# Tuning a nanobody against a putative phage head-tail adaptor

The starting design was a 121-residue nanobody that sat against several strands and nearby loops of a putative phage head-tail adaptor, using all three CDRs and part of its framework. Nothing was measured in a lab: the structures were computed, and each effect was judged by how a prediction model rated the interface.

Target, possibly a single domain of the protein: MADNRSAGSLYYKVALYKREMVSDGMGNEVGQWVEQFQTRAEFIHLRGGESVLAARLQGKHTQVIRVRNSSNTRLISTDWMLRDVRTGKSFNIRDIEHEVNRQFISLTCESGVATG

Starting nanobody: QVQLVESGGGLVQAGGSLRLSCAASGFTLSFASSYWYRQAPGKEREWVAAISPGNGNTRYADSVKGRFTISRDNAKNTVYLQMNSLKPEDTAVYYCNVLLFQSRSGHSDYWGQGTQVTVSA

The predicted pose of the binder on its target:
Amino acid sequence: MADNRSAGSLYYKVALYKREMVSDGMGNEVGQWVEQFQTRAEFIHLRGGESVLAARLQGKHTQVIRVRNSSNTRLISTDWMLRDVRTGKSFNIRDIEHEVNRQFISLTCESGVATG
Amino acid sequence: QVQLVESGGGLVQAGGSLRLSCAASGFTLSFASSYWYRQAPGKEREWVAAISPGNGNTRYADSVKGRFTISRDNAKNTVYLQMNSLKPEDTAVYYCNVLLFQSRSGHSDYWGQGTQVTVSA
């Protein structure tokens, strides 16, 4: 059996999107989210830190999402976004941490209502 | 102002067909990733189909593959879901969803209000 963090803990499926500027054919450039790849992920439950509480008071929801370290996931940057394929819930990627053992990458993500 | 207006839902007998429409305004649909989702009573919302920006590559959930077709008409700024060989288990509220770039580091999910599809035995 592989290590205890392989298939059993990575049962969510997520899509990763890069921000790209493309021509609209009329002389303008527009942004779009372009799906780069899909991968399995672990959604890690966060408990009661001050930063988590502050984000919730602002209507934000912080989610740590863990993916396997691969040639695809090493391309993720903080100006990408991530989407849970099953539910359609979208997350901004705010921080990227390569774990010490180099098998996983942890993404600190946010979702929620933008404040006006 | 971004708007998504769904239409085409209704009551249909099993084996029948229905075409859903999602008319978009306030942005150019061909530059957004577009999706259909559905939610049956008492169940979580589930993904049905997707169409990519630009080239229009399509993807489908296994439960609808071969029966449903997502398409986009760029001139009408509308995405469609053609549903054939309908089954009672396809009964749900169907939602149009787009993923739209909004800011340098942000994104926007836009959802329609949903259209009811009811498939009788």

Numbering is sequential along each chain and follows no antibody scheme. In CDR3, Leu99, Phe101 and His107 gathered around the target's Trp33, while Asn97 and Asp109 engaged its Arg83. In CDR1, Phe31 lay on target Val22, Asp24 and Val30, and Tyr35 reached target Tyr17 and Arg83. CDR2 met target Gln32 and Glu35, and the framework met the stretch from target Arg86 to Gly88. Every mutant was built on the current lead, meaning the best design so far, and compared with it.

## CDR3 and its neighbors around target Trp33 and Arg83

The first mutant changed Asp109 to Leu in CDR3, and the predicted effect was negative. Aspartate had formed a salt bridge with target Arg83 and a hydrogen bond with target Ser90. Leucine can make neither, and the model could not place the mutant reliably. A bulky, greasy side chain was probably a poor match for this polar spot.

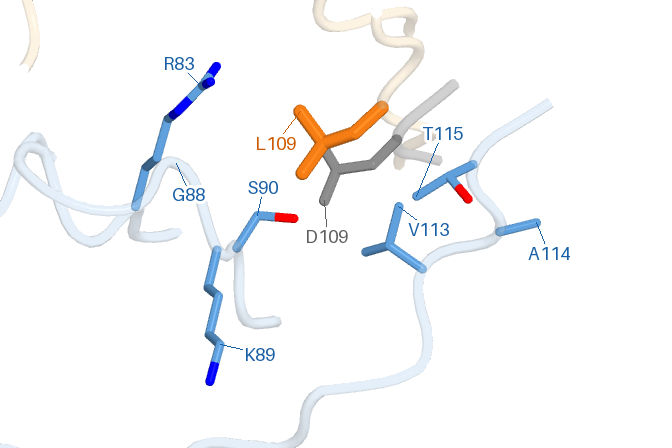
Asp109 to Leu near target Arg83 and Ser90, with the old side chain in gray, the new one in orange and target residues in blue. Each close-up shows one of several predicted models, with close polar atoms joined by dashes; the text counts only contacts that most of the models share.

Arg59 to Met, Leu99 to Asn and Phe101 to Leu came next, and together they were strongly disfavored by the calculation. In CDR2, Arg59 had paired with target Glu35. Leu99 had rested on target Tyr17, Trp33 and Met81, and Phe101 on target Arg19 and Gly31 through Trp33. No dependable binding mode emerged. Removing a charge, making a hydrophobic position polar and giving up a ring could each have contributed.

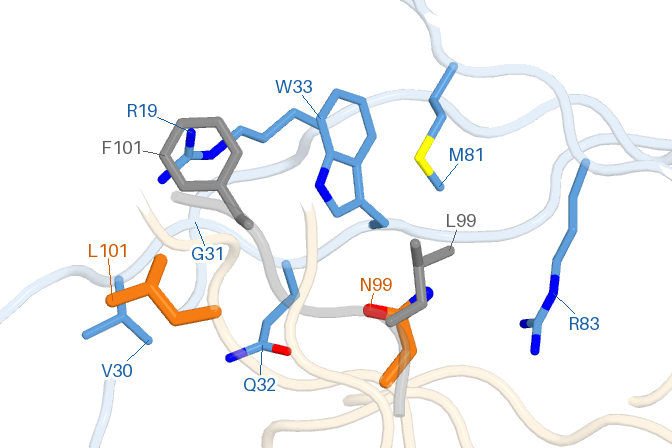
Phe101 to Leu and Leu99 to Asn, with target Arg19, Trp33 and Met81.

Changing His107 to Phe made the nanobody more likely to bind, by the model. Histidine had packed against target Trp33, Met81 and Ser90 and hydrogen-bonded to Asn92. Phenylalanine kept that packing and extended it to target Phe91 and Asn92. A larger, nonpolar ring apparently suited this partly hydrophobic patch well enough to outweigh the lost hydrogen bond. This mutant became the current lead.

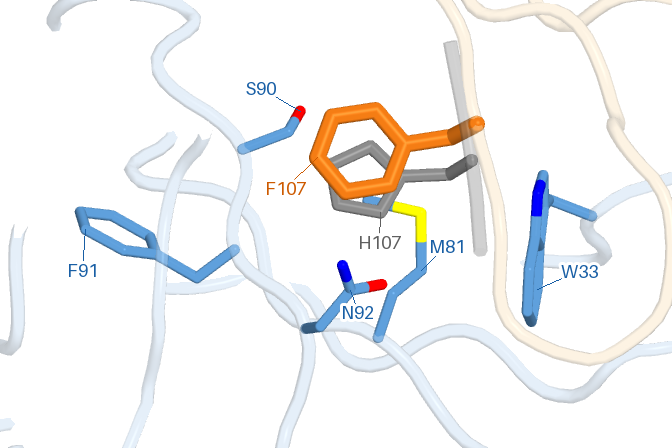
His107 to Phe beside target Trp33, Met81, Ser90, Phe91 and Asn92.

For Arg59 to Tyr, Phe107 to Ala and Asp109 to Gln, the predicted effect was strongly negative. The set removed the charges that had paired with target Glu35 and Arg83, and cut the ring lying on target Trp33 and Met81 down to a methyl group. The resulting complex was too uncertain to read, and the losses could not be separated.

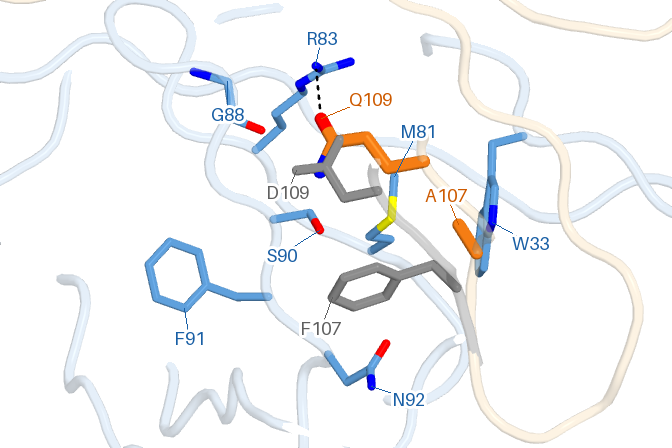
Phe107 to Ala and Asp109 to Gln, with target Trp33, Met81, Arg83 and Phe91.

## CDR1, CDR2 and the residues around them

A mutant carrying Ser30 to Asp, Phe31 to Gly and Asp109 to Pro was much less likely to bind, by the model. Ser30 had only grazed target Gln32, but Phe31 had covered target Val22, Asp24 and Val30, and glycine left no side chain to do so. Proline removed the charge facing target Arg83 and would also constrain the CDR3 backbone. With no trustworthy placement, these remained possible causes only.

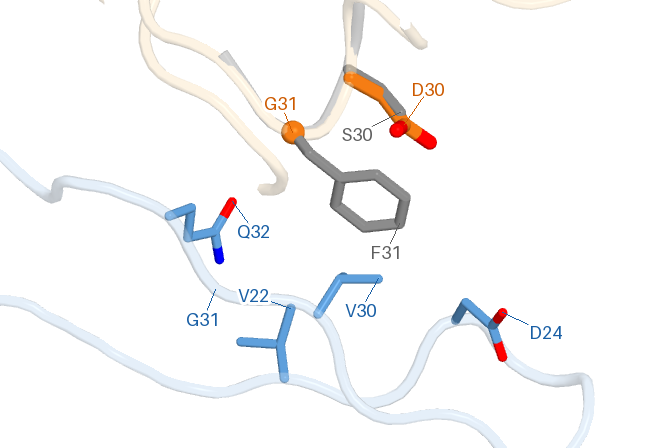
Phe31 to Gly and Ser30 to Asp, laid onto the earlier design's pose beside target Val22, Asp24, Val30 and Gln32.

The calculation favored the single mutation Tyr35 to Phe in CDR1. The ring still packed on target Arg83, but the hydrogen bond to target Tyr17 went with the hydroxyl, and the binder's Trp111 lost contact with target Gly88. The contacts did not explain the gain. One possibility is that the hydroxyl cost more to strip of water than its hydrogen bond repaid. Phe35 joined Phe107 in the current lead.

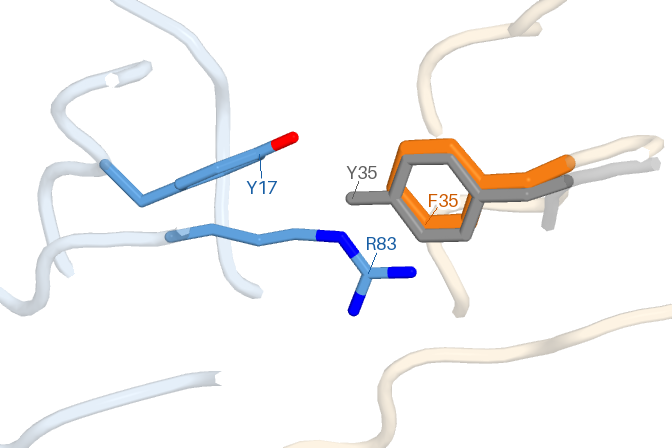
Tyr35 to Phe next to target Tyr17 and Arg83.

Pro53 to Gly, in CDR2, had a large negative predicted effect. Proline had packed on target Gln32, which glycine hardly reached. Farther away, the binder's Tyr37 lost a hydrogen bond to target Arg83. Proline restricts the backbone and glycine frees it, so the mutation may have cost loop shape as well as local contact.

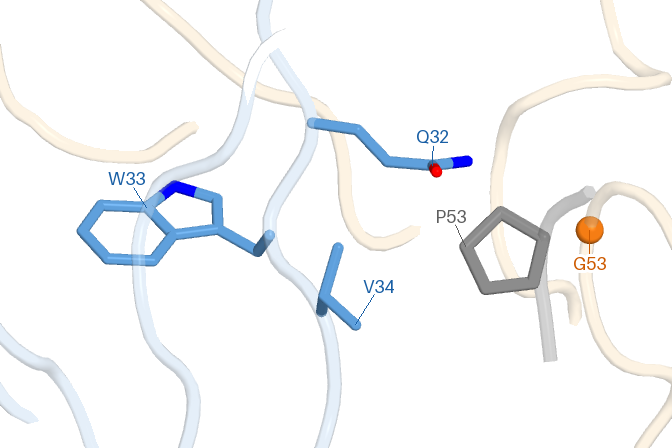
Pro53 to Gly near target Gln32, Trp33 and Val34.

Next door, Gly54 to Ser left the prediction about where it was. Serine turned a glancing contact with target Gln32 into a hydrogen bond. Such a bond may gain little when water can satisfy both partners equally well. The current lead kept its glycine.

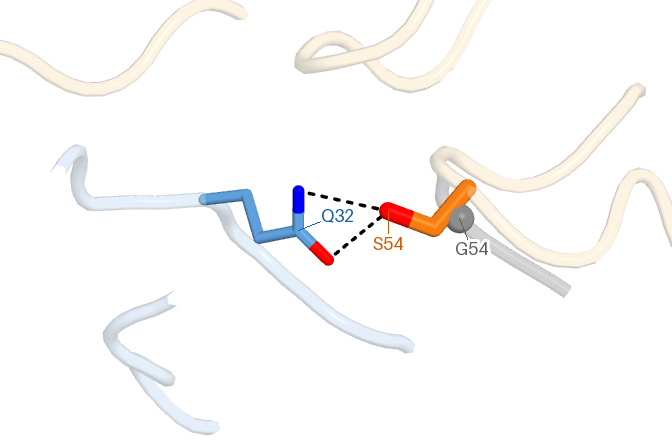
Gly54 to Ser beside target Gln32.

Combining Phe31 to Tyr, Phe35 to Tyr and Phe101 to Leu was heavily disfavored by the calculation. The mutations put hydroxyls on the rings facing target Val22 and Arg83, and removed the ring lying across target Arg19 and Trp33. The model found no convincing arrangement for the pair. Tyrosine at position 35 had already ranked below phenylalanine, but its share of this drop was unknown.

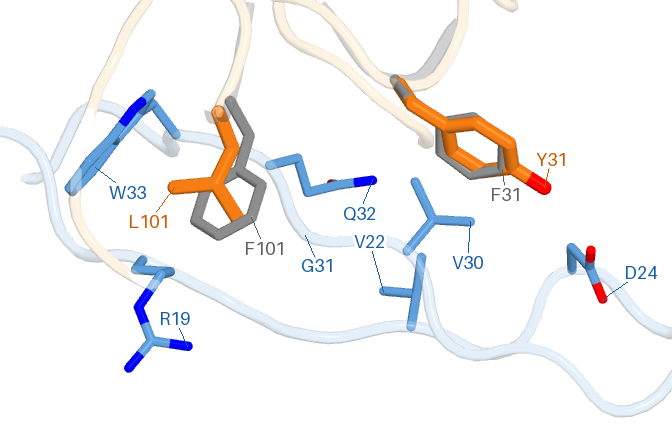
Phe101 to Leu and Phe31 to Tyr, with target Arg19, Val22, Asp24, Val30 and Trp33.

## The patch at target Tyr17, Trp33 and Met81 and its rim

With Leu99 to Lys alone, the nanobody was far less likely to bind, by the model. Leucine had nestled against target Tyr17, Trp33 and Met81, and the lysine mutant could not be docked with any certainty. Lysine would bring a positive charge into this hydrophobic patch, close to target Arg83, so the cost of burying it and electrostatic repulsion were both plausible causes.

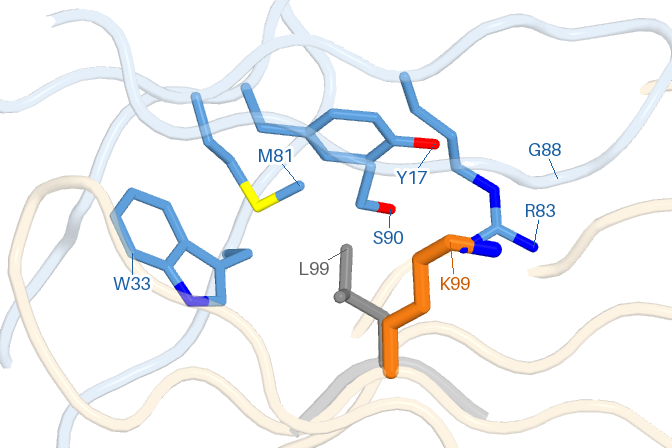
Leu99 to Lys, laid onto the earlier design's pose among target Tyr17, Trp33, Met81 and Arg83.

Tyr110 to Asn, at the end of CDR3, was essentially neutral in the calculation. Tyrosine had touched Gly116 at the target's C-terminus, whereas asparagine made no lasting contact. The binder's Ser33 also lost a hydrogen bond to the backbone of target Trp33. Neither interaction seemed to carry much weight, and the mutation was not kept.

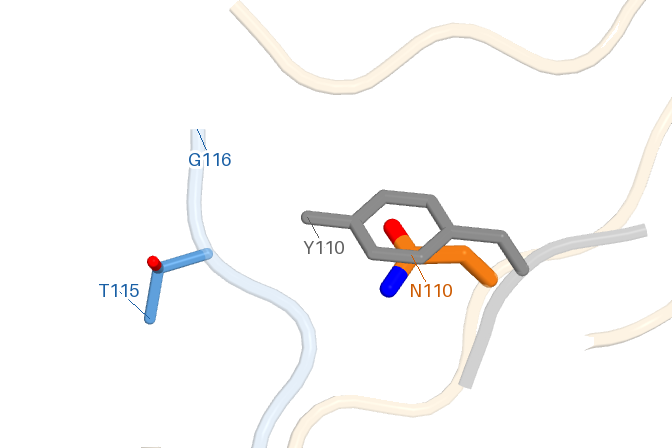
Tyr110 to Asn near target Thr115 and Gly116.

The predicted effect of Phe31 to Leu, Leu100 to Gln and Phe107 to Leu was negative. Leu31 kept target Asp24 and made a backbone hydrogen bond to Gln32, but lost Val22 and Val30. Position 100 only brushed target Trp33 either way. Leu107 left the patch around target Met81 and Phe91 for Val113.

Elsewhere, the binder's Ser33, Phe35 and Tyr37 lost contacts, while its Asp109 and Trp111 picked up target Ser90 and Gly88, respectively. Leucines may have covered these surfaces less well than rings, though no mutation was tested separately.

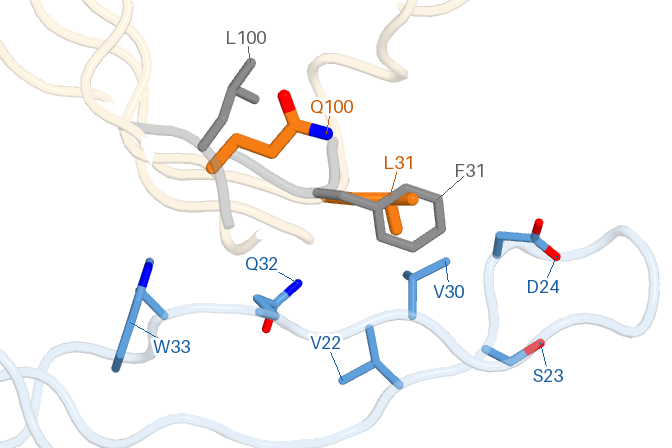
Phe31 to Leu and Leu100 to Gln, with target Val22, Asp24, Val30, Gln32 and Trp33.

Leu99 to Ile, Ser108 to Leu and Asp109 to Trp together made binding less likely, by the model. Isoleucine held on to target Trp33 and Met81 but traded Tyr17 for Arg83. Position 108 stayed marginal, skimming target Val113 instead of Thr115. Tryptophan gave up the salt bridge to target Arg83 and packed on Ser90, Gly112 and Ala114. The new packing apparently did not make up for what the set had lost.

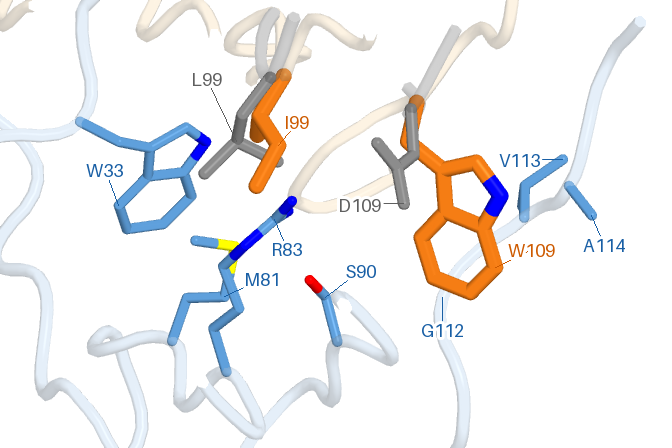
Leu99 to Ile and Asp109 to Trp, with target Trp33, Met81, Arg83, Ser90 and Ala114.

## Where CDR1 and CDR3 meet on the target's strands

Phe31 to Tyr, Ser33 to Val and Asp109 to Ser were, as a set, favored by the calculation. Tyr31 covered target Val22, Asp24 and Val30 just as phenylalanine had. In place of serine's hydrogen bond to the target's Trp33 backbone, Val33 packed on target Tyr17 and Trp33. Ser109 lost the salt bridge and made only light contact with target Arg83 and Thr115.

The added hydrophobic packing was an appealing explanation, but no mutant isolated it. The result did show that the salt bridge was dispensable in this setting. All three mutations entered the current lead.

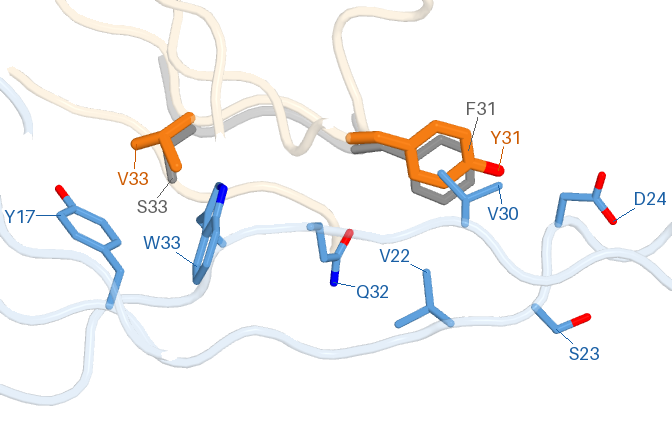
Phe31 to Tyr and Ser33 to Val, with target Tyr17, Val22, Asp24, Val30 and Trp33.

The calculation disfavored Phe35 to Tyr, Phe101 to Leu and Ser109 to Asp in combination. Tyr35 hydrogen-bonded to target Tyr17 and Arg83, Asp109 restored the salt bridge to target Arg83, and Leu101 touched the same residues as phenylalanine had. The contacts alone therefore did not explain the decline, although it agreed with the earlier preference for Phe35.

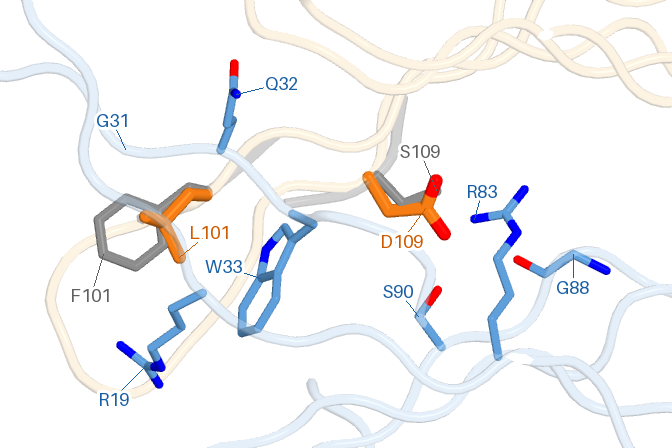
Phe101 to Leu and Ser109 to Asp, with target Arg19, Trp33, Arg83 and Ser90.

Gly54 to Ser was tried on this newer background and made no appreciable predicted difference. As before, serine formed a hydrogen bond with target Gln32, where glycine had made only slight contact. It was not carried forward.

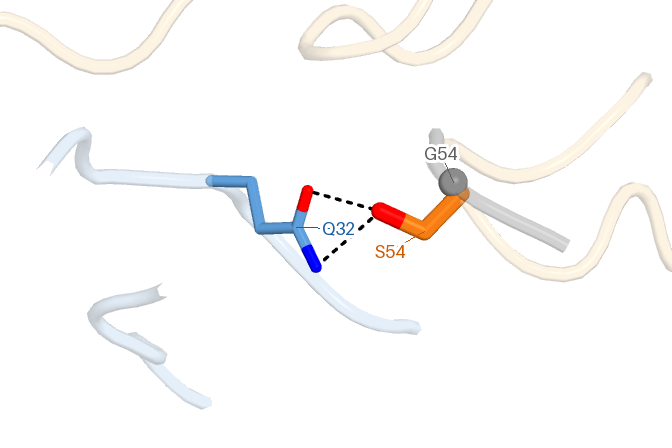
Gly54 to Ser with target Gln32.

Val33 to Leu, Phe35 to Trp and Leu99 to Ser gave a mutant much less likely to bind, by the model. The binder's Leu33 kept target Tyr17 but lost Trp33, and its Trp35 packed on target Arg83 and Val85. Ser99 abandoned the hydrophobic patch and hydrogen-bonded to target Arg83. In the framework, Trp47 gained a backbone hydrogen bond with target Arg86, while Tyr37 lost its bond to target Arg83. Weaker coverage of target Trp33 was a plausible cause, though the mutations could not be separated.

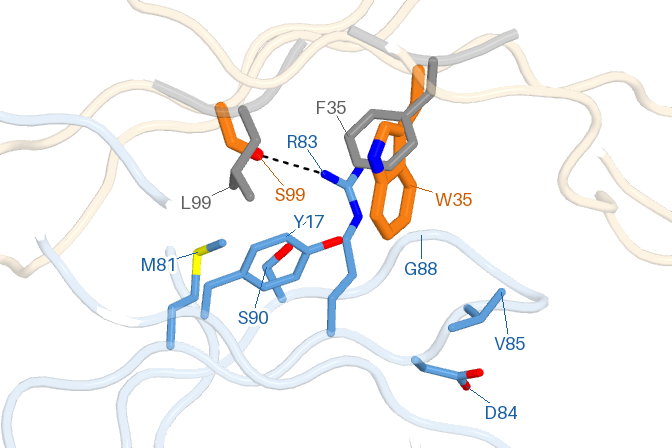
Leu99 to Ser and Phe35 to Trp, with target Tyr17, Met81, Arg83 and Val85.

## What this target wants from a binder

The best design overall carried Phe31 to Tyr, Ser33 to Val, Tyr35 to Phe, His107 to Phe and Asp109 to Ser. The model placed it confidently and rated it far more likely to bind than the start.

Final nanobody: QVQLVESGGGLVQAGGSLRLSCAASGFTLSYAVSFWYRQAPGKEREWVAAISPGNGNTRYADSVKGRFTISRDNAKNTVYLQMNSLKPEDTAVYYCNVLLFQSRSGFSSYWGQGTQVTVSA

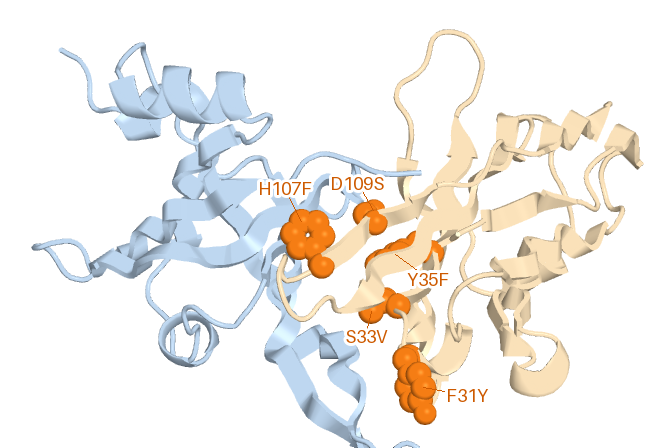
The whole final complex, with the target in pale blue, the binder in pale orange and side chains that differ from the start as orange spheres.

The predictions favored hydrophobic coverage of target Tyr17, Trp33 and Met81, supplied by the binder's Val33, Leu99, Phe101 and Phe107. Single mutations supported Leu over Lys at 99 and Phe over His at 107, while the case for Val33 and Phe101 came only from combinations. Around that core, the model preferred Phe35 against target Arg83, Pro53 against target Gln32 and, on combined evidence, an aromatic ring at 31 over target Val22 and Val30.

The best design also retained polar contacts from Tyr37 and Asn97 to target Arg83, from Glu44 to target Arg86 and from Arg59 to target Glu35, none tested alone. Position 109 accommodated a small polar residue, Asp or Ser, and the swaps at 54 and 110 mattered little.

The calculations argued against a charged or polar residue at 99, glycine at 53, bulky hydrophobic residues at 109 and, from combinations, shrinking the rings at 31, 101 or 107. On this surface, well-fitted nonpolar packing was a better guide to predicted binding than extra hydrogen bonds.